Interviewer: The target is glucosyl-3-phosphoglycerate phosphatase from Streptomyces, possibly just one domain of it: MLVTLVAAARSSAVLDIRFGDDRPLDVAGWQALERAMPVLLPLAAAELRYCSPTPCSRQTGDALGLSPMAQPALRDCDMGRWHGLTLQEVTAREPAAVGTWLADPRSAPHGGEPLLSFVSRVGGWLDTRPIEGDGRVVAVTEPSVIRAAMLYALKAPPQSYWRTEVNPLSVVSLSGRPGRWSLRLG

The starting design is a 64-residue minibinder: MSFKEIYEELKERLEEAKKNGGDPELIEGVEEIIKFIDENFMHDEDYSFISKILHSFLDAMLKN

Folding the sequences together gives this model.
């Protein structure tokens, strides 16, 4: 089985980290997607095609001709009361909570989903993909979800999440079967 | 600013805030971030996400 994860295109206005960004693509985001299209279009041949329910993920998937099925399990980490705020706003209001969030993967200082639960949810999605056709799966989702998938596949310590970065329109492939994934970049 | 420059600036401002009776929650948050950095990262490398975290704390300290 081959699961290919595509980081959704983003609005260019997102210069700062924002928790839970529901904005659609802007002109620059569409232009970046167009530039990446020749490399990404072959993914439309995948038998199973999924996306995160966010606007950017849906728009990216539709533009690639995937007609993807939205999957709640591929939504971003639930950041609770931090949803819609920038990192600057949260740090100004709750600096000790930000420290806890980084240091303790079991914590949910925002009242939402702990990092460990987020990784587990994404891993559960990976491990429950039906085997159809040639076993090719494509999913368009947020960079953070791809980071969680990578941690799960590598069986990495949760703190490794903070050492990962996934850019818009990046592609990460996972080959194998439930509980036995190998990471491919490229 | 490089990661090392932000990190050193943050430590300097932390020490000043502790001396001058700064916001206790902000002091606690900065102390936790420094400990997290010291335990997990090399100070002479550049980390995009963690640099943004450090900038957010520095911005918070400059406002207070």
């Amino acid at each position: 089985m081959l699961v290919t994860l595509v980081a959704a295109a983003r609005s260019s206005a997102v210069l700062d980290i924002r928790f839970g960004d529901d904005r659609p693509l802007d002109v620059a985001g569409w232009q970046a997607l167009e530039r990446a299209m020749p490399v990404l279009l072959p993914l439309a041949a995948a038998e199973l095609r999924y996306c995160s329910p966010t606007p950017c993920s849906r728009q990216t998937g539709d533009a690639l001709g995937l007609s993807p099925m939205a999957q709640p399990a591929l939504r971003d980490c639930d950041m609770g009361r931090w949803h819609g705020l920038t990192l600057q706003e949260v740090t100004a209001r709750e600096p000790a909570a930000v420290g806890t969030w980084l240091a303790d993967p079991r914590s949910a200082p925002h009242g939402g989903e702990p990092l460990l639960s987020f990784v587990s949810r994404v891993g559960g999605w990976l491990d429950t993909r039906p085997i159809e056709g040639d076993g090719r799966v494509v999913a368009v989702t947020e960079p953070s979800v791809i980071r969680a998938a990578m941690l799960y596949a590598l069986k990495a310590p949760p703190q490794s999440y903070w050492r990962t970065e996934v850019n818009p329109l990046s592609v990460v492939s996972l080959s194998g079967r439930p509980g036995r994934w190998s990471l491919r970049l490229g | 600013m490089s990661f090392k420059e932000i990190y050193e600036e943050l430590k300097e401002r932390l020490e000043e805030a502790k001396k001058n009776g700064g916001d206790p929650e902000l002091i606690e948050g900065v102390e936790e971030i420094i400990k997290f950095i010291d335990e997990n990262f090399m100070h002479d490398e550049d980390y995009s996400f963690i640099s943004k975290i450090l900038h957010s704390f520095l911005d918070a300290m400059l406002k207070n």

How does it sit?

Designer: All structures and binding outcomes here are computed, and none is measured. The binder's second helix runs along target P95, A96, G99 and L102, with binder F36 and the loop residue F41 reaching target W162. Its third helix lays F49, I53, S56 and F57 across a surface that includes target I17, L87, T91, V98 and W101.

Interviewer: The opening swap is S56K, in helix 3. The serine touches target L87 and hydrogen-bonds to T91. Does lysine make the binder bind better?

Designer: No, it is predicted to bind worse. Lysine reaches target L87, Q88 and T91 but loses the hydrogen bond. A long, charged side chain probably suits this partly nonpolar spot poorly. The starting design remains the incumbent, our best so far.

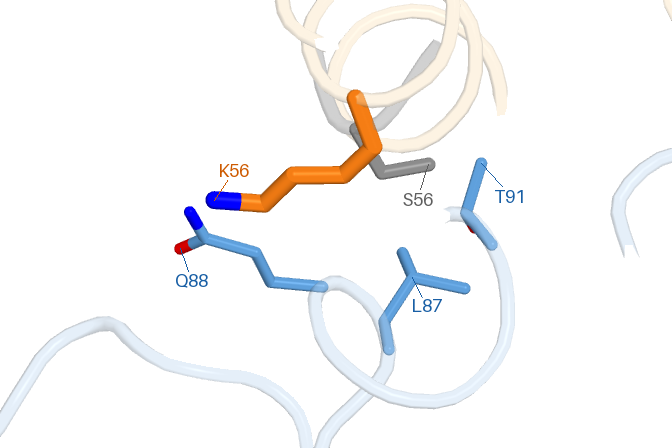
S56K beside target L87, Q88 and T91, with the old side chain gray, the new one orange and target residues blue. Each close-up shows one of several predicted models, with close polar atoms joined by dashes; only those that persist from model to model count as bonds in the text.

Interviewer: In helix 2, L26 rests on target P95, while E32 touches target G99 and hydrogen-bonds to the T100 backbone. Is L26Y/E32S a favourable change?

Designer: No, the prediction is unfavourable. Tyrosine keeps target P95 and bonds to the A92 backbone, but serine loses the T100 bond, and binder N40 loses its backbone bond to target R163. Those losses may outweigh the gain, though neither swap can be blamed individually.

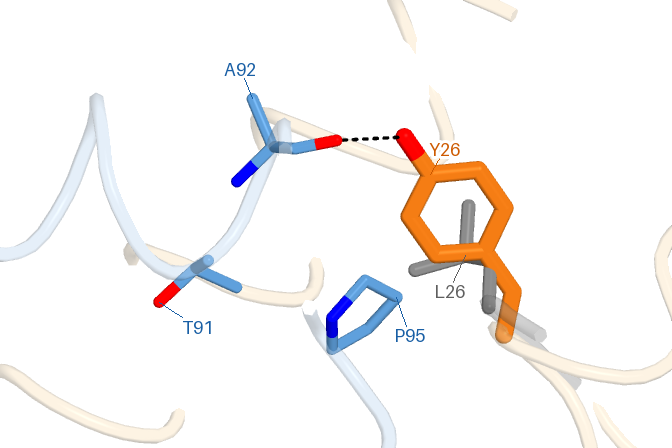
L26Y with target T91, A92 and P95.

Interviewer: I33, also in helix 2, only grazes target L102. Is I33R harmful or helpful?

Designer: Very harmful in the model, which no longer places the binder with any confidence. There are no new contacts to read, but a bulky charge is plausibly hard to accommodate beside that leucine.

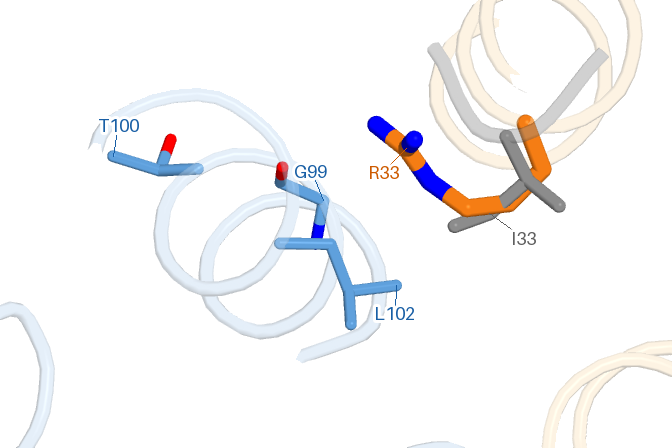
I33R near target G99, T100 and L102.

Interviewer: F57, in helix 3, covers target T91, P95 and V98. Is F57V an upgrade or a downgrade?

Designer: A predicted downgrade. Valine keeps only target T91, and the hydrogen bonds from binder E32 and S56 disappear, despite some new contacts from binder I33 and F49. Valine seems too short to span what the ring covers.

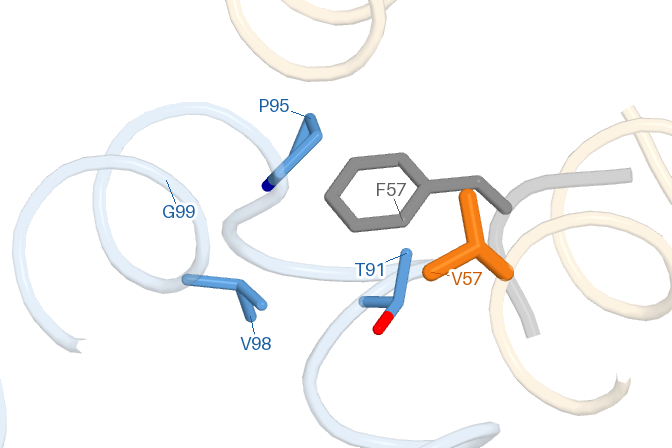
F57V with target T91, P95, V98 and G99.

Interviewer: Binder I53 lies against target L87 and L102, one turn from that same F57. True or false: I53M/F57Q strengthens binding.

Designer: False; predicted binding gets far weaker, and the model cannot settle on a placement. Replacing the ring with a polar amide is a reasonable suspect, but methionine could contribute too.

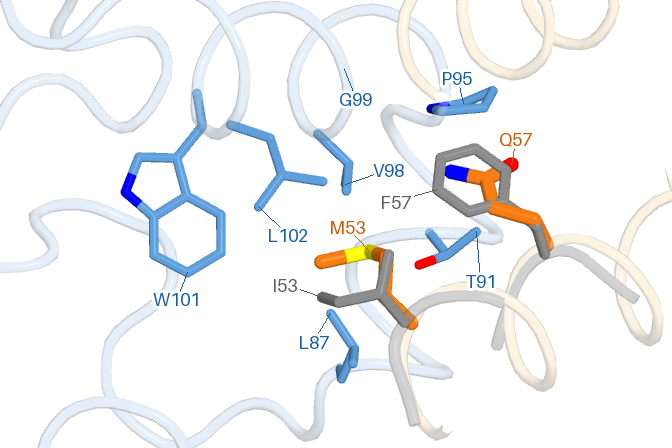
I53M/F57Q among target L87, T91, P95, V98, G99, W101 and L102.

Interviewer: F49, in helix 3, meets target I17, W101 and W162. Does F49L improve binding?

Designer: No, computed binding stays about the same, so phenylalanine stays. Leucine keeps target W162, gives up I17 and W101, and gains a backbone hydrogen bond to E165. A smaller hydrophobe appears to suffice here.

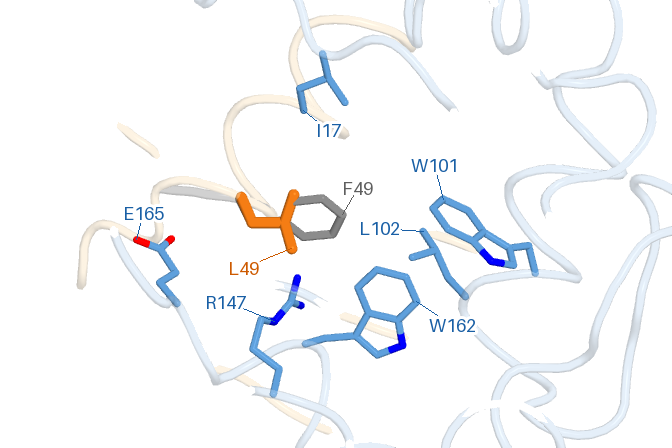
F49L with target I17, W101, L102, R147, W162 and E165.

Interviewer: In the same helix, S48 hydrogen-bonds to target E165, and F57 still spans target T91, P95 and V98. Is S48Y/F57I favourable?

Designer: No, strongly unfavourable by prediction. Tyrosine touches target E165 without the bond, isoleucine reaches only T91, and binder S56 loses its bond too. Position 57 echoes the valine result, although the larger drop could involve either swap.

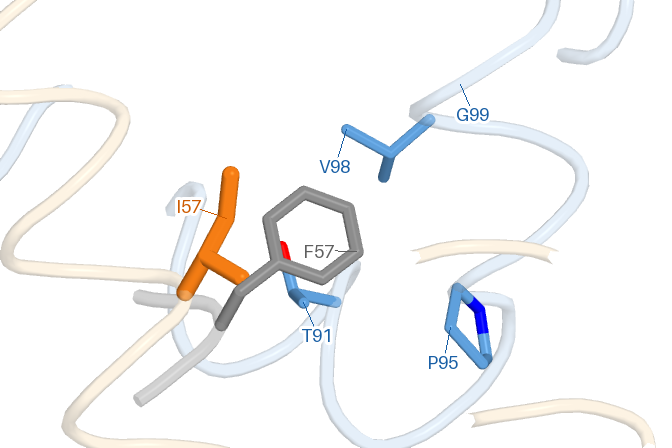
F57I with target T91, P95, V98 and G99.

Interviewer: N40, in helix 2, has a backbone hydrogen bond with target R163. Does N40H harm or help?

Designer: Neither; the model finds it roughly neutral. Histidine keeps that bond and adds contact with target Q159. A bond made through the backbone may care little about the side chain.

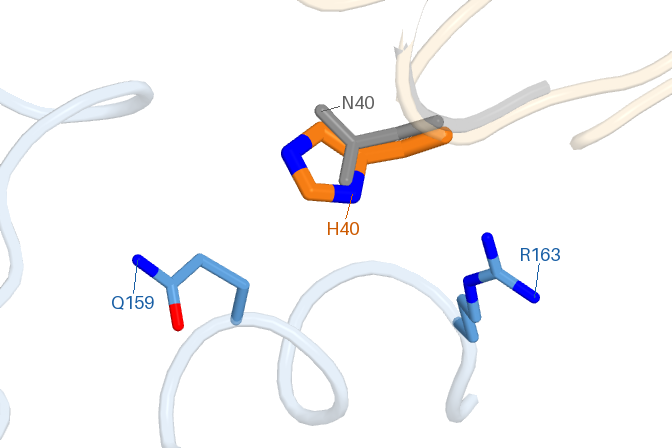
N40H with target Q159 and R163.

Interviewer: E25, early in helix 2, leans on target P95. Is E25K an upgrade or a downgrade?

Designer: A sideways move in the prediction. Lysine just brushes target P95 and A96. Since reversing the charge matters so little, this position is probably peripheral. The starting design is still the incumbent.

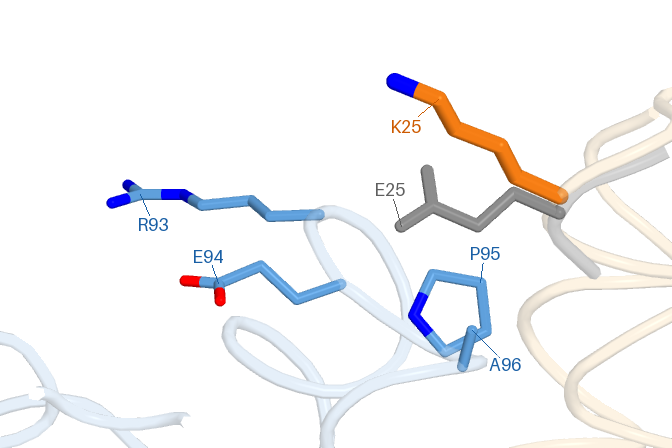
E25K near target R93, E94, P95 and A96.

Interviewer: Back to binder E32, with its contact at target G99 and its bond to the T100 backbone. True or false: E32I strengthens binding.

Designer: True, predicted binding improves, and this becomes the incumbent. The bond goes, but isoleucine keeps target G99, which binder I33 now touches too. Glycine leaves a flat patch on the target helix, and a substantial nonpolar side chain likely covers it better than a charged one.

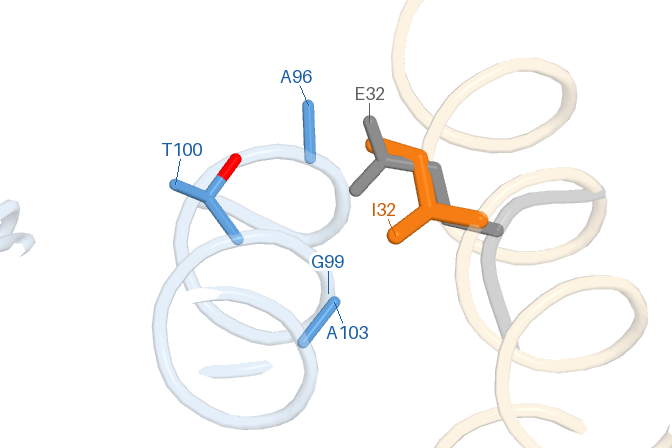
E32I with target A96, G99, T100 and A103.

Interviewer: Binder I33 now touches target G99 and L102, and K52, in helix 3, lies along target I17. Does I33V/K52R bind better?

Designer: Yes, computed binding goes up, and both swaps join the incumbent. Valine keeps target L102 and arginine keeps I17. Binder M42 gains target R163, while binder S48 loses its E165 bond and I53 loses L102. These contacts don't explain the gain or show which swap supplies it.

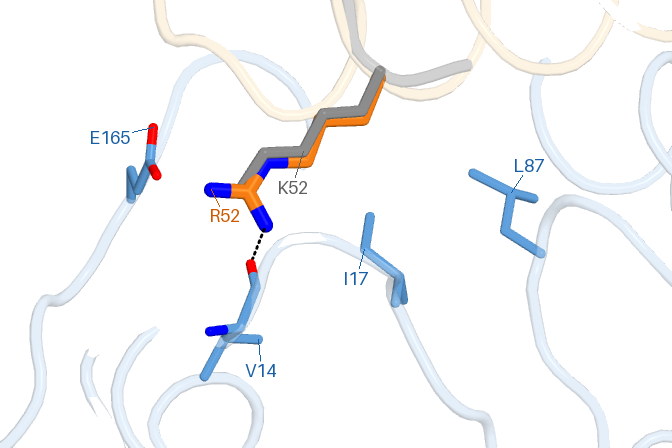
K52R with target V14, I17, L87 and E165.

Interviewer: Next is E28K/N40S/F41L/A60I. Binder E28 touches target A96 and N40 touches Q159. F41 skims target R163, and A60, in helix 3, skims T91 and A92. Is the set favourable?

Designer: No, it is modelled as unfavourable and is dropped. Lysine keeps target A96 and isoleucine settles against T91 and A92, but positions 40 and 41 lose steady contact, and binder M42 leaves target R163. Loosening that end of the interface may be the cost.

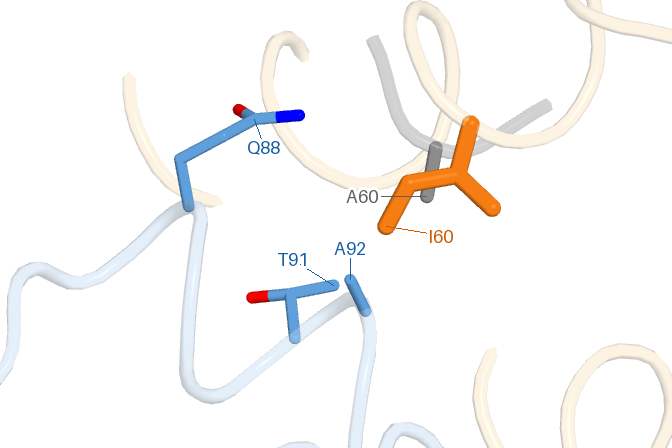
A60I with target Q88, T91 and A92.

Interviewer: Consider V30A/H43L/I50M/F57Y. V30 in helix 2 and H43 in the loop make no lasting target contact. I50, in helix 3, touches target L102 and W162, and F57 covers T91, P95 and V98. Harmful or helpful?

Designer: Helpful, the model says, and all four enter the incumbent. Tyrosine keeps the ring's contacts and adds hydrogen bonds to the target backbone at P95 and G99. Positions 30 and 43 stay uninvolved, and methionine only grazes target L102. Binder F41 and I53 gain contacts, while V33 and M42 lose some and E45 loses a salt bridge to target R163. The tyrosine hydroxyl is an appealing explanation, but no variant isolates it.

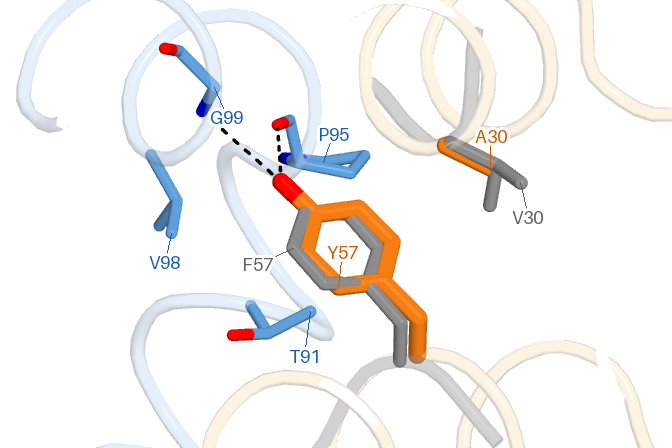
F57Y and V30A, with target T91, P95, V98 and G99.

Interviewer: In this incumbent, A60 has no consistent contact with the target. Is A60L an upgrade or a downgrade?

Designer: Neither, by prediction, so alanine stays. Leucine reaches target T91 and A92, but covering this edge apparently adds little.

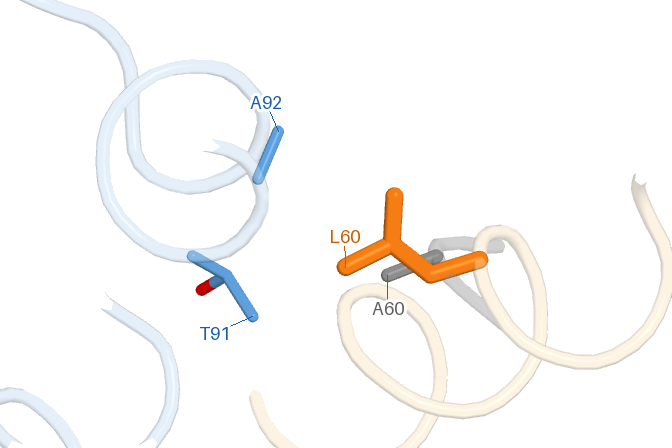
A60L with target T91 and A92.

Interviewer: Binder L26 touches target P95, E28 touches A96, and V33 lightly meets G99 and L102. Y57 has its ring contacts and backbone bonds. True or false: L26V/E28A/V33R/Y57H strengthens binding.

Designer: False; binding is expected to weaken. Valine and alanine hardly reach their partners, and histidine retains only target P95, without the bonds. Arginine does find a place this time, touching target V98 and bonding to the P95 backbone. Thinner coverage around that proline may explain the loss, though the four effects cannot be separated.

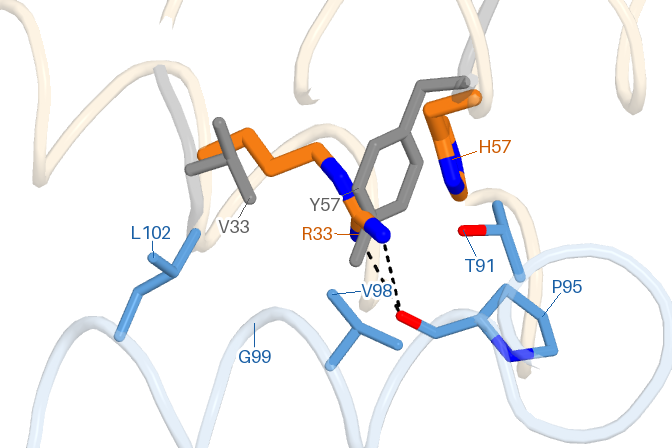
Y57H and V33R with target T91, P95, V98, G99 and L102.

Interviewer: Binder I53 touches target L87 and L102, while S56 meets L87, Q88 and T91, hydrogen-bonding to that threonine. Does I53V/S56I bind better?

Designer: No, predicted binding is about level, and the incumbent stands. Valine keeps only target L102. Isoleucine keeps serine's neighbours without the bond, and binder R52 gains a bond to target Q88. The serine bond therefore seems replaceable, suggesting that lysine's earlier trouble involves its charge or length.

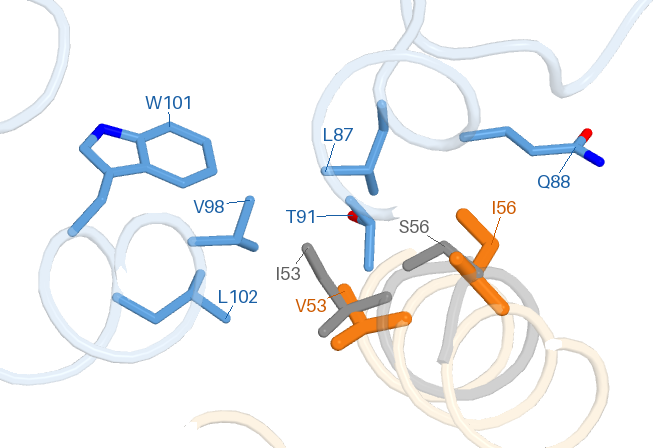
S56I and I53V with target L87, Q88, T91, V98, W101 and L102.

Interviewer: Which design comes out best overall?

Designer: The one carrying V30A/E32I/I33V/H43L/I50M/K52R/F57Y, with a confidently modelled interface and predicted binding far better than at the start: MSFKEIYEELKERLEEAKKNGGDPELIEGAEIVIKFIDENFMLDEDYSFMSRILHSYLDAMLKN

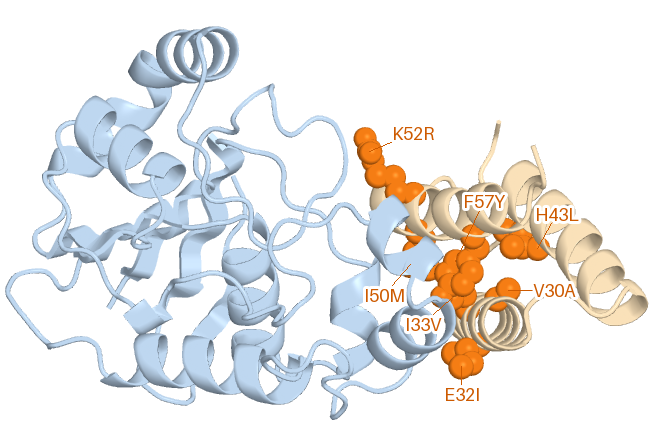
The final complex, with the target pale blue, the binder pale orange and side chains that differ from the start as orange spheres.

Interviewer: What does this target want from a binder?

Designer: The predictions favour nonpolar coverage of the target surface from L87 to A103, extending to W162. Binder position 57 does best with a large aromatic ring over target T91, P95 and V98, and tyrosine also bonds to the backbone there. Position 32 prefers isoleucine to glutamate against target G99, the one gain traceable to a single swap.

The best model also puts binder F36, F41 and F49 around target W162, with leucine tolerated at 49, and I53 against target L87 and L102. Binder R52 lies along target I17 and bonds to the L15 backbone. Serine suits position 56, as does isoleucine when paired with V53, and valine or isoleucine suits 33.

The predictions argue against arginine at 33, lysine at 56, and smaller side chains at 57, whether aliphatic or polar, though some of that evidence comes from combined swaps. Reversing the charge at 25 or adding bulk at 40 or 60 is expected to bring little.